User: Here is the target, endonuclease III from a candidate-phylum bacterium: MSTKNTIISKEKSELFFQSLKILFPETKAFLNGETHWQFLVAILLSAQMTDIGVNKATESFFKVMKTPQDAIDLGVDKIYEFIKTINFAPKKALYILHSAELLVNEYNGILPKTRKELIKLPGIGMKTAGVFLLNEGFEYAFPVDTHIRRIAQSFGFTESNNVDVIEKDLSEIFPKEQWLELHLRIISYGRKYLSARNIPETIADAWSDLEENVTIYKCL

And here is the starting minibinder: MTKRDVARRIFKALRRKLRKFLGGNKELYDKVVSKKNFLEFMMAFAMNILKKYGASMTLEELAEKGDELVEKFKFSKELVEYFLQ

Modelled complex:
Amino acid sequence: MSTKNTIISKEKSELFFQSLKILFPETKAFLNGETHWQFLVAILLSAQMTDIGVNKATESFFKVMKTPQDAIDLGVDKIYEFIKTINFAPKKALYILHSAELLVNEYNGILPKTRKELIKLPGIGMKTAGVFLLNEGFEYAFPVDTHIRRIAQSFGFTESNNVDVIEKDLSEIFPKEQWLELHLRIISYGRKYLSARNIPETIADAWSDLEENVTIYKCL
Amino acid sequence: MTKRDVARRIFKALRRKLRKFLGGNKELYDKVVSKKNFLEFMMAFAMNILKKYGASMTLEELAEKGDELVEKFKFSKELVEYFLQ
Repeated sequence: MSTKNTIISKEKSELFFQSLKILFPETKAFLNGETHWQFLVAILLSAQMTDIGVNKATESFFKVMKTPQDAIDLGVDKIYEFIKTINFAPKKALYILHSAELLVNEYNGILPKTRKELIKLPGIGMKTAGVFLLNEGFEYAFPVDTHIRRIAQSFGFTESNNVDVIEKDLSEIFPKEQWLELHLRIISYGRKYLSARNIPETIADAWSDLEENVTIYKCL
Repeated sequence: MTKRDVARRIFKALRRKLRKFLGGNKELYDKVVSKKNFLEFMMAFAMNILKKYGASMTLEELAEKGDELVEKFKFSKELVEYFLQ
């Protein structure tokens, strides 16, 4: 038996996309940032943190930090003061400073536009880089976080626990043009309807839940 | 808690009870829950509860009332056959 056979028909993948579009008509990015650097920092801060909490911290922080050089000028203690409500704030403050130093010293203050180069920055892993590149339009990517993994497994888009395999499976099911909107909408669906505490027992239950949620949304 | 949350709780309770009624027959369960007739039944069940009790109960009380009414409800072979049409 092949582990990579398509298990979702084209009709079902389109139904899933359209259903999420009904439930979440707006796909505005959850994080703020006027510059590419600010947006990367916001993504870094969002690890194990709510978007609301990140946005609260960055509201004042991004007024004084627009470029990597600004982070260097502030220093770690001042950066920490702006982000101290963020989970793992001391470590994240160091990541921000050290990434800023690397960008200024090695990249002429310009963010690299490839995943290979972005992951060289302290605190920037494959997921963070993928989210950044997708949202900034530099690269088509389907980054897999906890919500993406749970939903991909629950709906039968993948049989794997491996994030690289899950990313590949999702990339084969959905057209590239859908990836940004779908990524944002799947995260929203996971947050509202499909948490770790209420995982559907079967794939059929997941699809029934989706149809039911759409019906309830439209009728109530 | 919202009215939508109450409806979702009633739907899940009805599906659990259907699964028990069908004796764990996974193929038949999956077929029934995919049917428009079953979805319409569940929506009607939830809407009747919300209409009858919604003005007189908090949302938490309404959710508990929904659980109670689903527990008292009994599926039948004839009703399942209707869903499958």

Where do they meet?

Model: Three binder helices face the target's C-terminal region, including the acidic Glu201, Asp205, Asp209 and Glu212 and the hydrophobic Ile216 and Leu220. Residues numbered 193 and above are the target's; all others named are the binder's. Every structure and outcome here is predicted, not measured.

User: What happens with valine in place of Ala7 and methionine in place of Phe11, both in helix 1?

Model: The pair is expected to enhance affinity and becomes the running best. Val7 keeps alanine's contact with Ile216 and also reaches Leu220, while Met11 lies against Glu212 and Ile216 as phenylalanine did. Fuller hydrophobic coverage may help, though Leu39 loses Thr215 and Leu50 loses Leu220. Neither replacement can be credited alone.

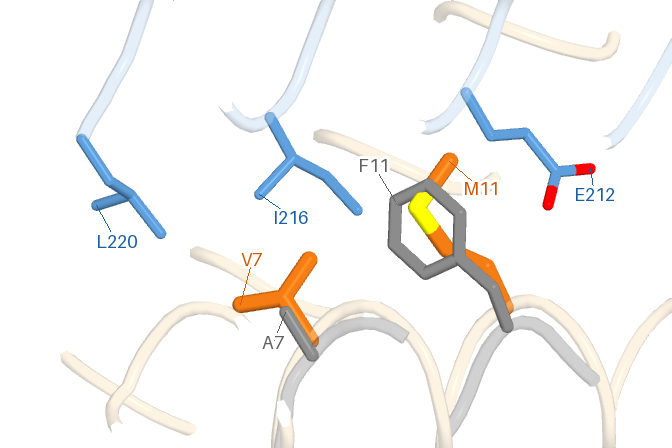
Positions 7 and 11 change to valine and methionine beside Glu212, Ile216 and Leu220, with old side chains gray, new ones orange and target residues blue. Each close-up shows one of several predicted models, with close polar atoms joined by dashes; some don't hold up in repeat predictions, and the text doesn't count them.

User: And methionine in place of Arg19 in helix 1, with tyrosine in place of Lys26 in helix 2?

Model: That is computed to be strongly unfavorable. Arg19's salt bridge to Asp205 disappears, and methionine only grazes Glu201. Tyr26 rests on Thr202, where lysine had no steady contact, but apparently cannot compensate.

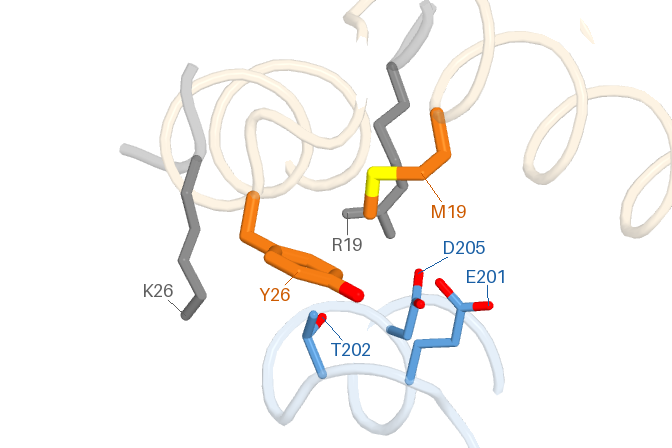
Methionine replaces Arg19 and tyrosine replaces Lys26 near Glu201, Thr202 and Asp205.

User: What about isoleucine in place of Lys3 in helix 1 and histidine in place of Tyr29 in helix 2?

Model: They are expected to reduce affinity greatly. Position 3 just brushes Leu220 either way. Histidine keeps the hydrogen bond to Asp205 but loses tyrosine's packing there, perhaps because its ring is smaller. Elsewhere, Arg8's hydrogen bond to Asn213 goes.

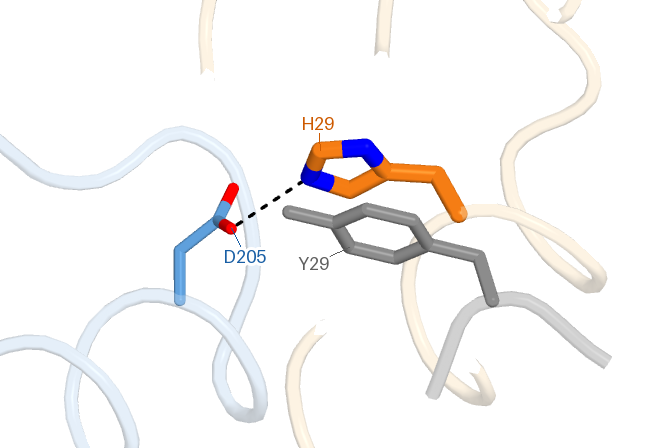
Histidine replaces Tyr29 beside Asp205.

User: Suppose we put proline in place of Arg8 in helix 1 and tyrosine in place of Leu39 in helix 3.

Model: The result is computed to be highly unfavorable, and the binder cannot be placed reliably. Arg8 lay against Tyr193 and Ile216 and bonded to Asn213, while Leu39 touched Glu212. Proline lacks arginine's reach and tends to disrupt helices, though tyrosine may share the blame.

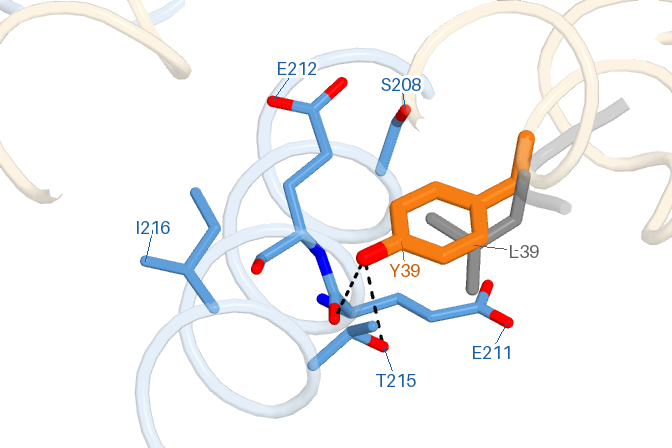
Tyrosine replaces Leu39 near Glu211, Glu212 and Thr215.

User: How does isoleucine in place of Arg19 do by itself?

Model: It is expected to reduce affinity, though less drastically. The Asp205 salt bridge is lost, and isoleucine finds no lasting partner. Together with the methionine design, this suggests the acidic patch prefers a long, positive side chain here.

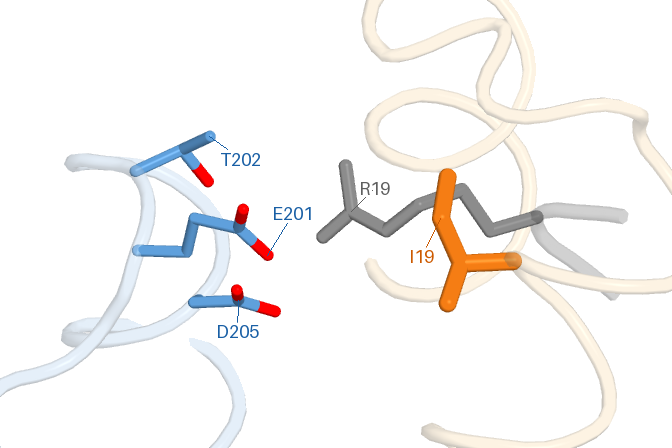
Isoleucine replaces Arg19 near Glu201, Thr202 and Asp205.

User: What of phenylalanine in place of Arg15 in helix 1, with alanine in place of Leu39?

Model: This design is computed to be very unfavorable. Arg15 formed salt bridges with Asp205, Asp209 and Glu212, which an uncharged ring cannot do. The binder settles differently, with Phe15 against Glu212 and Ile216, and position 39 moving from Glu212 to Cys219.

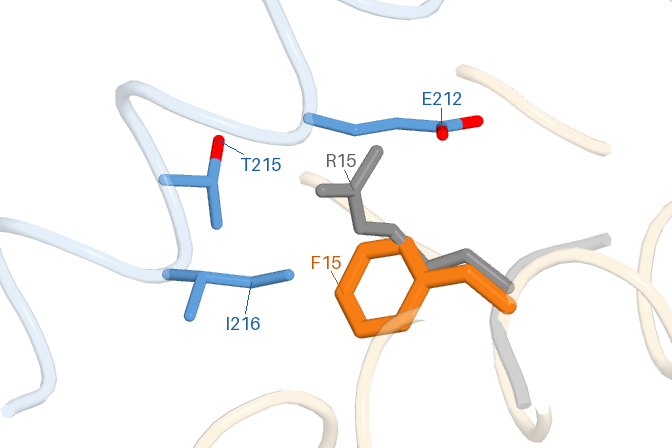
Phenylalanine replaces Arg15 near Glu212, Thr215 and Ile216, with the earlier binder overlaid on the new pose.

User: And isoleucine in place of Lys3 with tryptophan in place of Met11?

Model: These are expected to reduce affinity sharply, and the docking becomes uncertain. Lys3 hardly touched Leu220, whereas Met11 sat against Glu212 and Ile216, where tryptophan may be too bulky. However, Ile3 also appeared in an earlier unfavorable design, so the cause stays open.

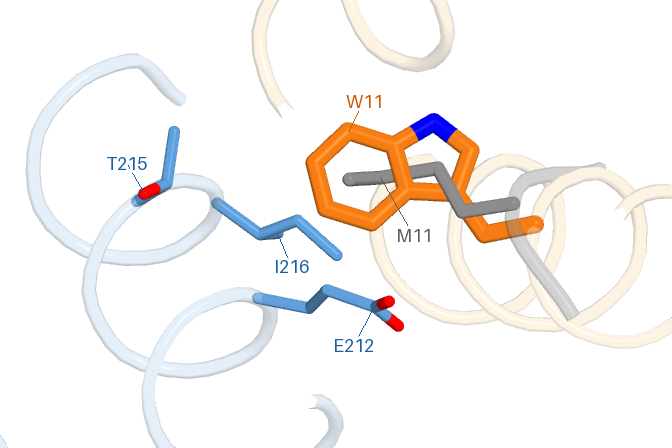
Tryptophan replaces Met11 near Glu212, Thr215 and Ile216.

User: What about tyrosine in place of Arg8, plus methionine in place of Val33 in helix 2?

Model: The combination is computed to be strongly unfavorable, with no dependable arrangement of the chains. Val33 bonded to Ser208 through its backbone, which methionine could also do in principle. Losing Arg8's flexible reach to Tyr193, Asn213 and Ile216 is a plausible cause, but it is not isolated.

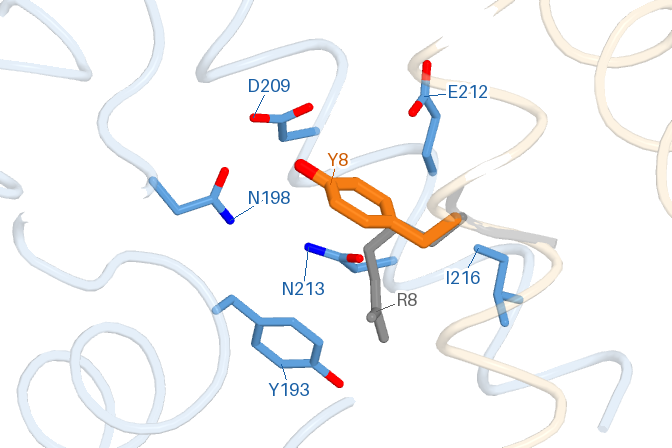
Tyrosine replaces Arg8 near Tyr193, Asn213 and Ile216.

User: Take serine in place of Arg4 and histidine in place of Val7, both in helix 1.

Model: That is expected to reduce affinity greatly, leaving the binder's position unresolved. Both original residues covered Ile216 and Leu220, and Arg4 also touched Tyr217 and bonded to its backbone. Short serine and polar histidine probably suit this hydrophobic patch poorly.

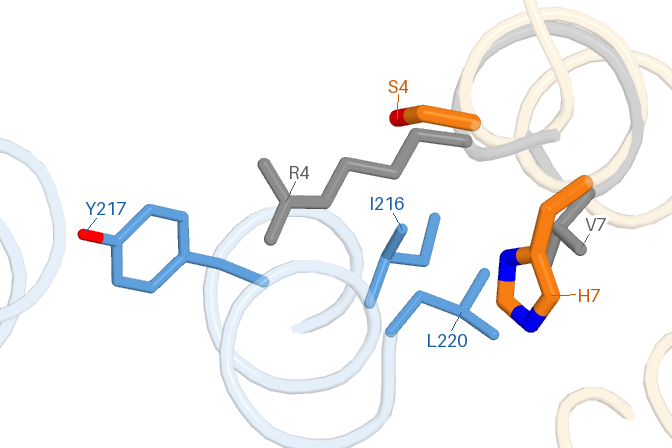
Serine replaces Arg4 and histidine replaces Val7 near Ile216, Tyr217 and Leu220, with the variant overlaid on the earlier pose.

User: And glutamine in place of Arg4, with glutamate in place of Lys26?

Model: This pair is computed to be favorable and is carried forward in the running best. Gln4 still lies on Ile216 and Leu220 but gives up Tyr217, so that backbone bond appears dispensable. Glu26, unlike lysine, just brushes Thr202. These contacts do not explain the gain.

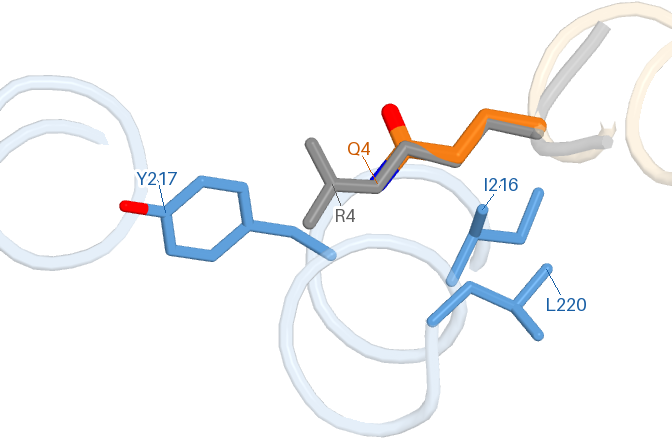
Glutamine replaces Arg4 beside Ile216, Tyr217 and Leu220.

User: What does lysine in place of Met42, in helix 3, do?

Model: It is expected to enhance affinity, and Lys42 joins the running best. Methionine merely rested against Glu212, whereas lysine, similarly long but positive, forms a salt bridge with it. As the only replacement, it earns the credit, most likely through that charge pairing.

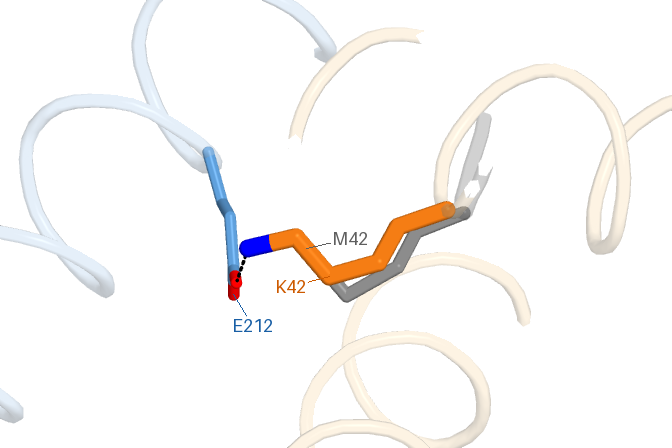
Lysine replaces Met42 beside Glu212.

User: How about isoleucine in place of Val7 and histidine in place of Val33?

Model: Together they are computed to be highly unfavorable. Ile7 keeps valine's partners, Ile216 and Leu220. His33 presses on Ala204 and bonds to Ser208, both of which valine only grazed. Yet Tyr29 loses its packing on Asp205, Asp30 on Ala204, and Met47 on Leu220, so the added bulk may push neighbors away.

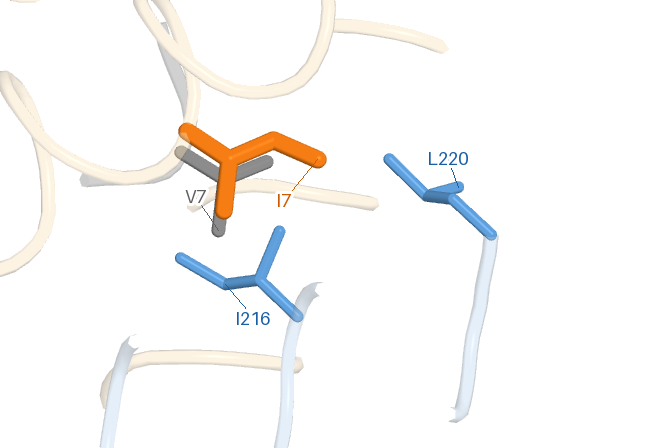
Isoleucine replaces Val7 beside Ile216 and Leu220.

User: What about tyrosine in place of Glu27, in helix 2, and tyrosine in place of Leu39?

Model: They are expected to reduce affinity substantially. Position 27 has no steady target contact before or after. Tyr39 retains leucine's contacts with Glu211 and Glu212 and adds packing and a hydrogen bond with Thr215. The interface gains contacts, so they leave the decline unexplained.

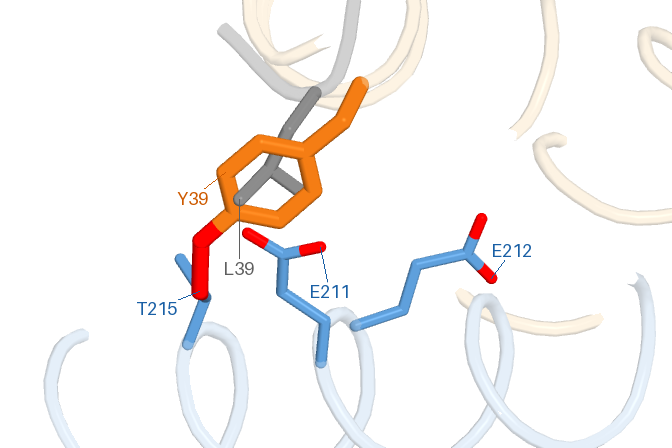
Tyrosine replaces Leu39 beside Glu211, Glu212 and Thr215.

User: And glycine in place of Lys12, in helix 1, with leucine in place of Glu27?

Model: That design is computed to be very unfavorable. Lysine's light touch on Asp209 and Glu212 vanishes, Arg15 slips off Ser208, and position 27 still has no partner. Glycine may loosen the helix while removing a positive charge near acidic residues, though leucine could also contribute.

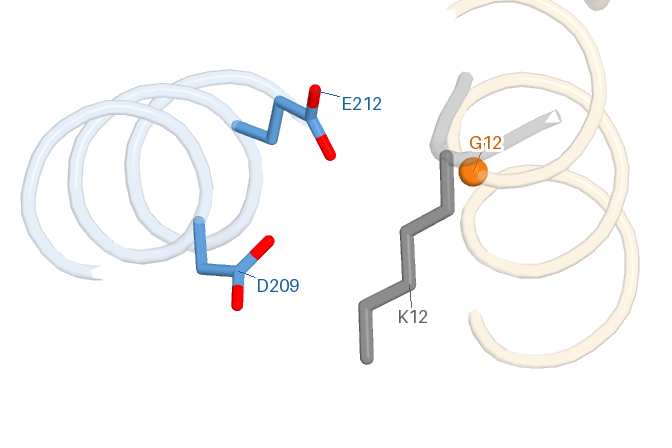
Glycine replaces Lys12 near Asp209 and Glu212.

User: What happens with leucine in place of Arg15 and serine in place of Met47, in helix 3?

Model: The pair is expected to reduce affinity severely. Arg15's salt bridges to Asp205, Asp209 and Glu212 give way to a glancing contact with Glu212, and serine loses methionine's hold on Leu220. A new bridge from Lys12 to Asp209 apparently cannot offset both losses.

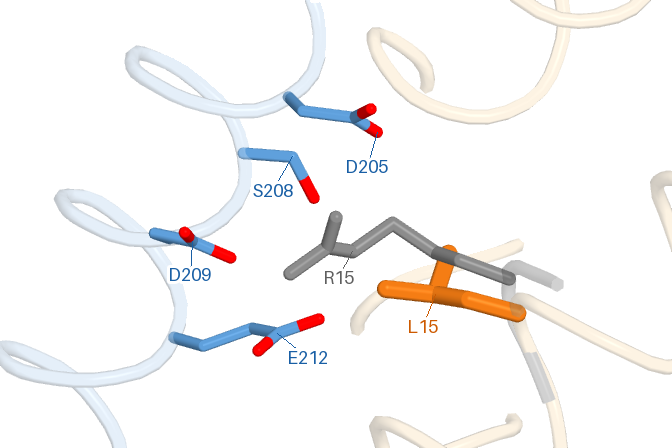
Leucine replaces Arg15 near Asp205, Ser208, Asp209 and Glu212.

User: Which design is best overall?

Model: The one carrying Gln4, Val7, Met11, Glu26 and Lys42. It is computed to be far more favorable than the start, with a confidently predicted interface: MTKQDVVRRIMKALRRKLRKFLGGNEELYDKVVSKKNFLEFKMAFAMNILKKYGASMTLEELAEKGDELVEKFKFSKELVEYFLQ

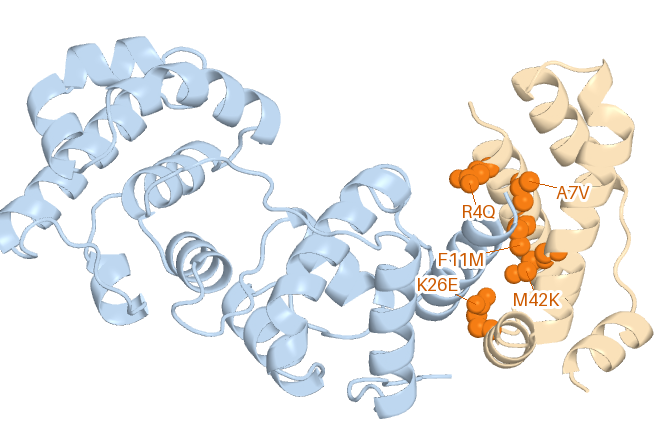
The whole final complex shows the target in pale blue, the binder in pale orange and the changed side chains as orange spheres.

User: So what does this target want from a binder?

Model: The predictions favor long, positive side chains along its acidic face: Arg15 for Asp205, Asp209 and Glu212, Arg19 for Glu201 and Asp205, and Lys42 for Glu212. Only positions 19 and 42 are tested alone.

Around Ile216 and Leu220, they favor moderate-sized packing residues: Gln4, Val7, Met11 and Met47. Arg8 adds contacts with Tyr193 and Asn213, Tyr29 hydrogen-bonds to Asp205, and Leu39 lies against Glu211 and Glu212.

With less certainty about each individual replacement, they disfavor hydrophobic substitutes for those arginines, proline or glycine within helix 1, and extra bulk at positions 7, 33 and 39 or tryptophan at 11. More contacts alone do not guarantee better predicted affinity.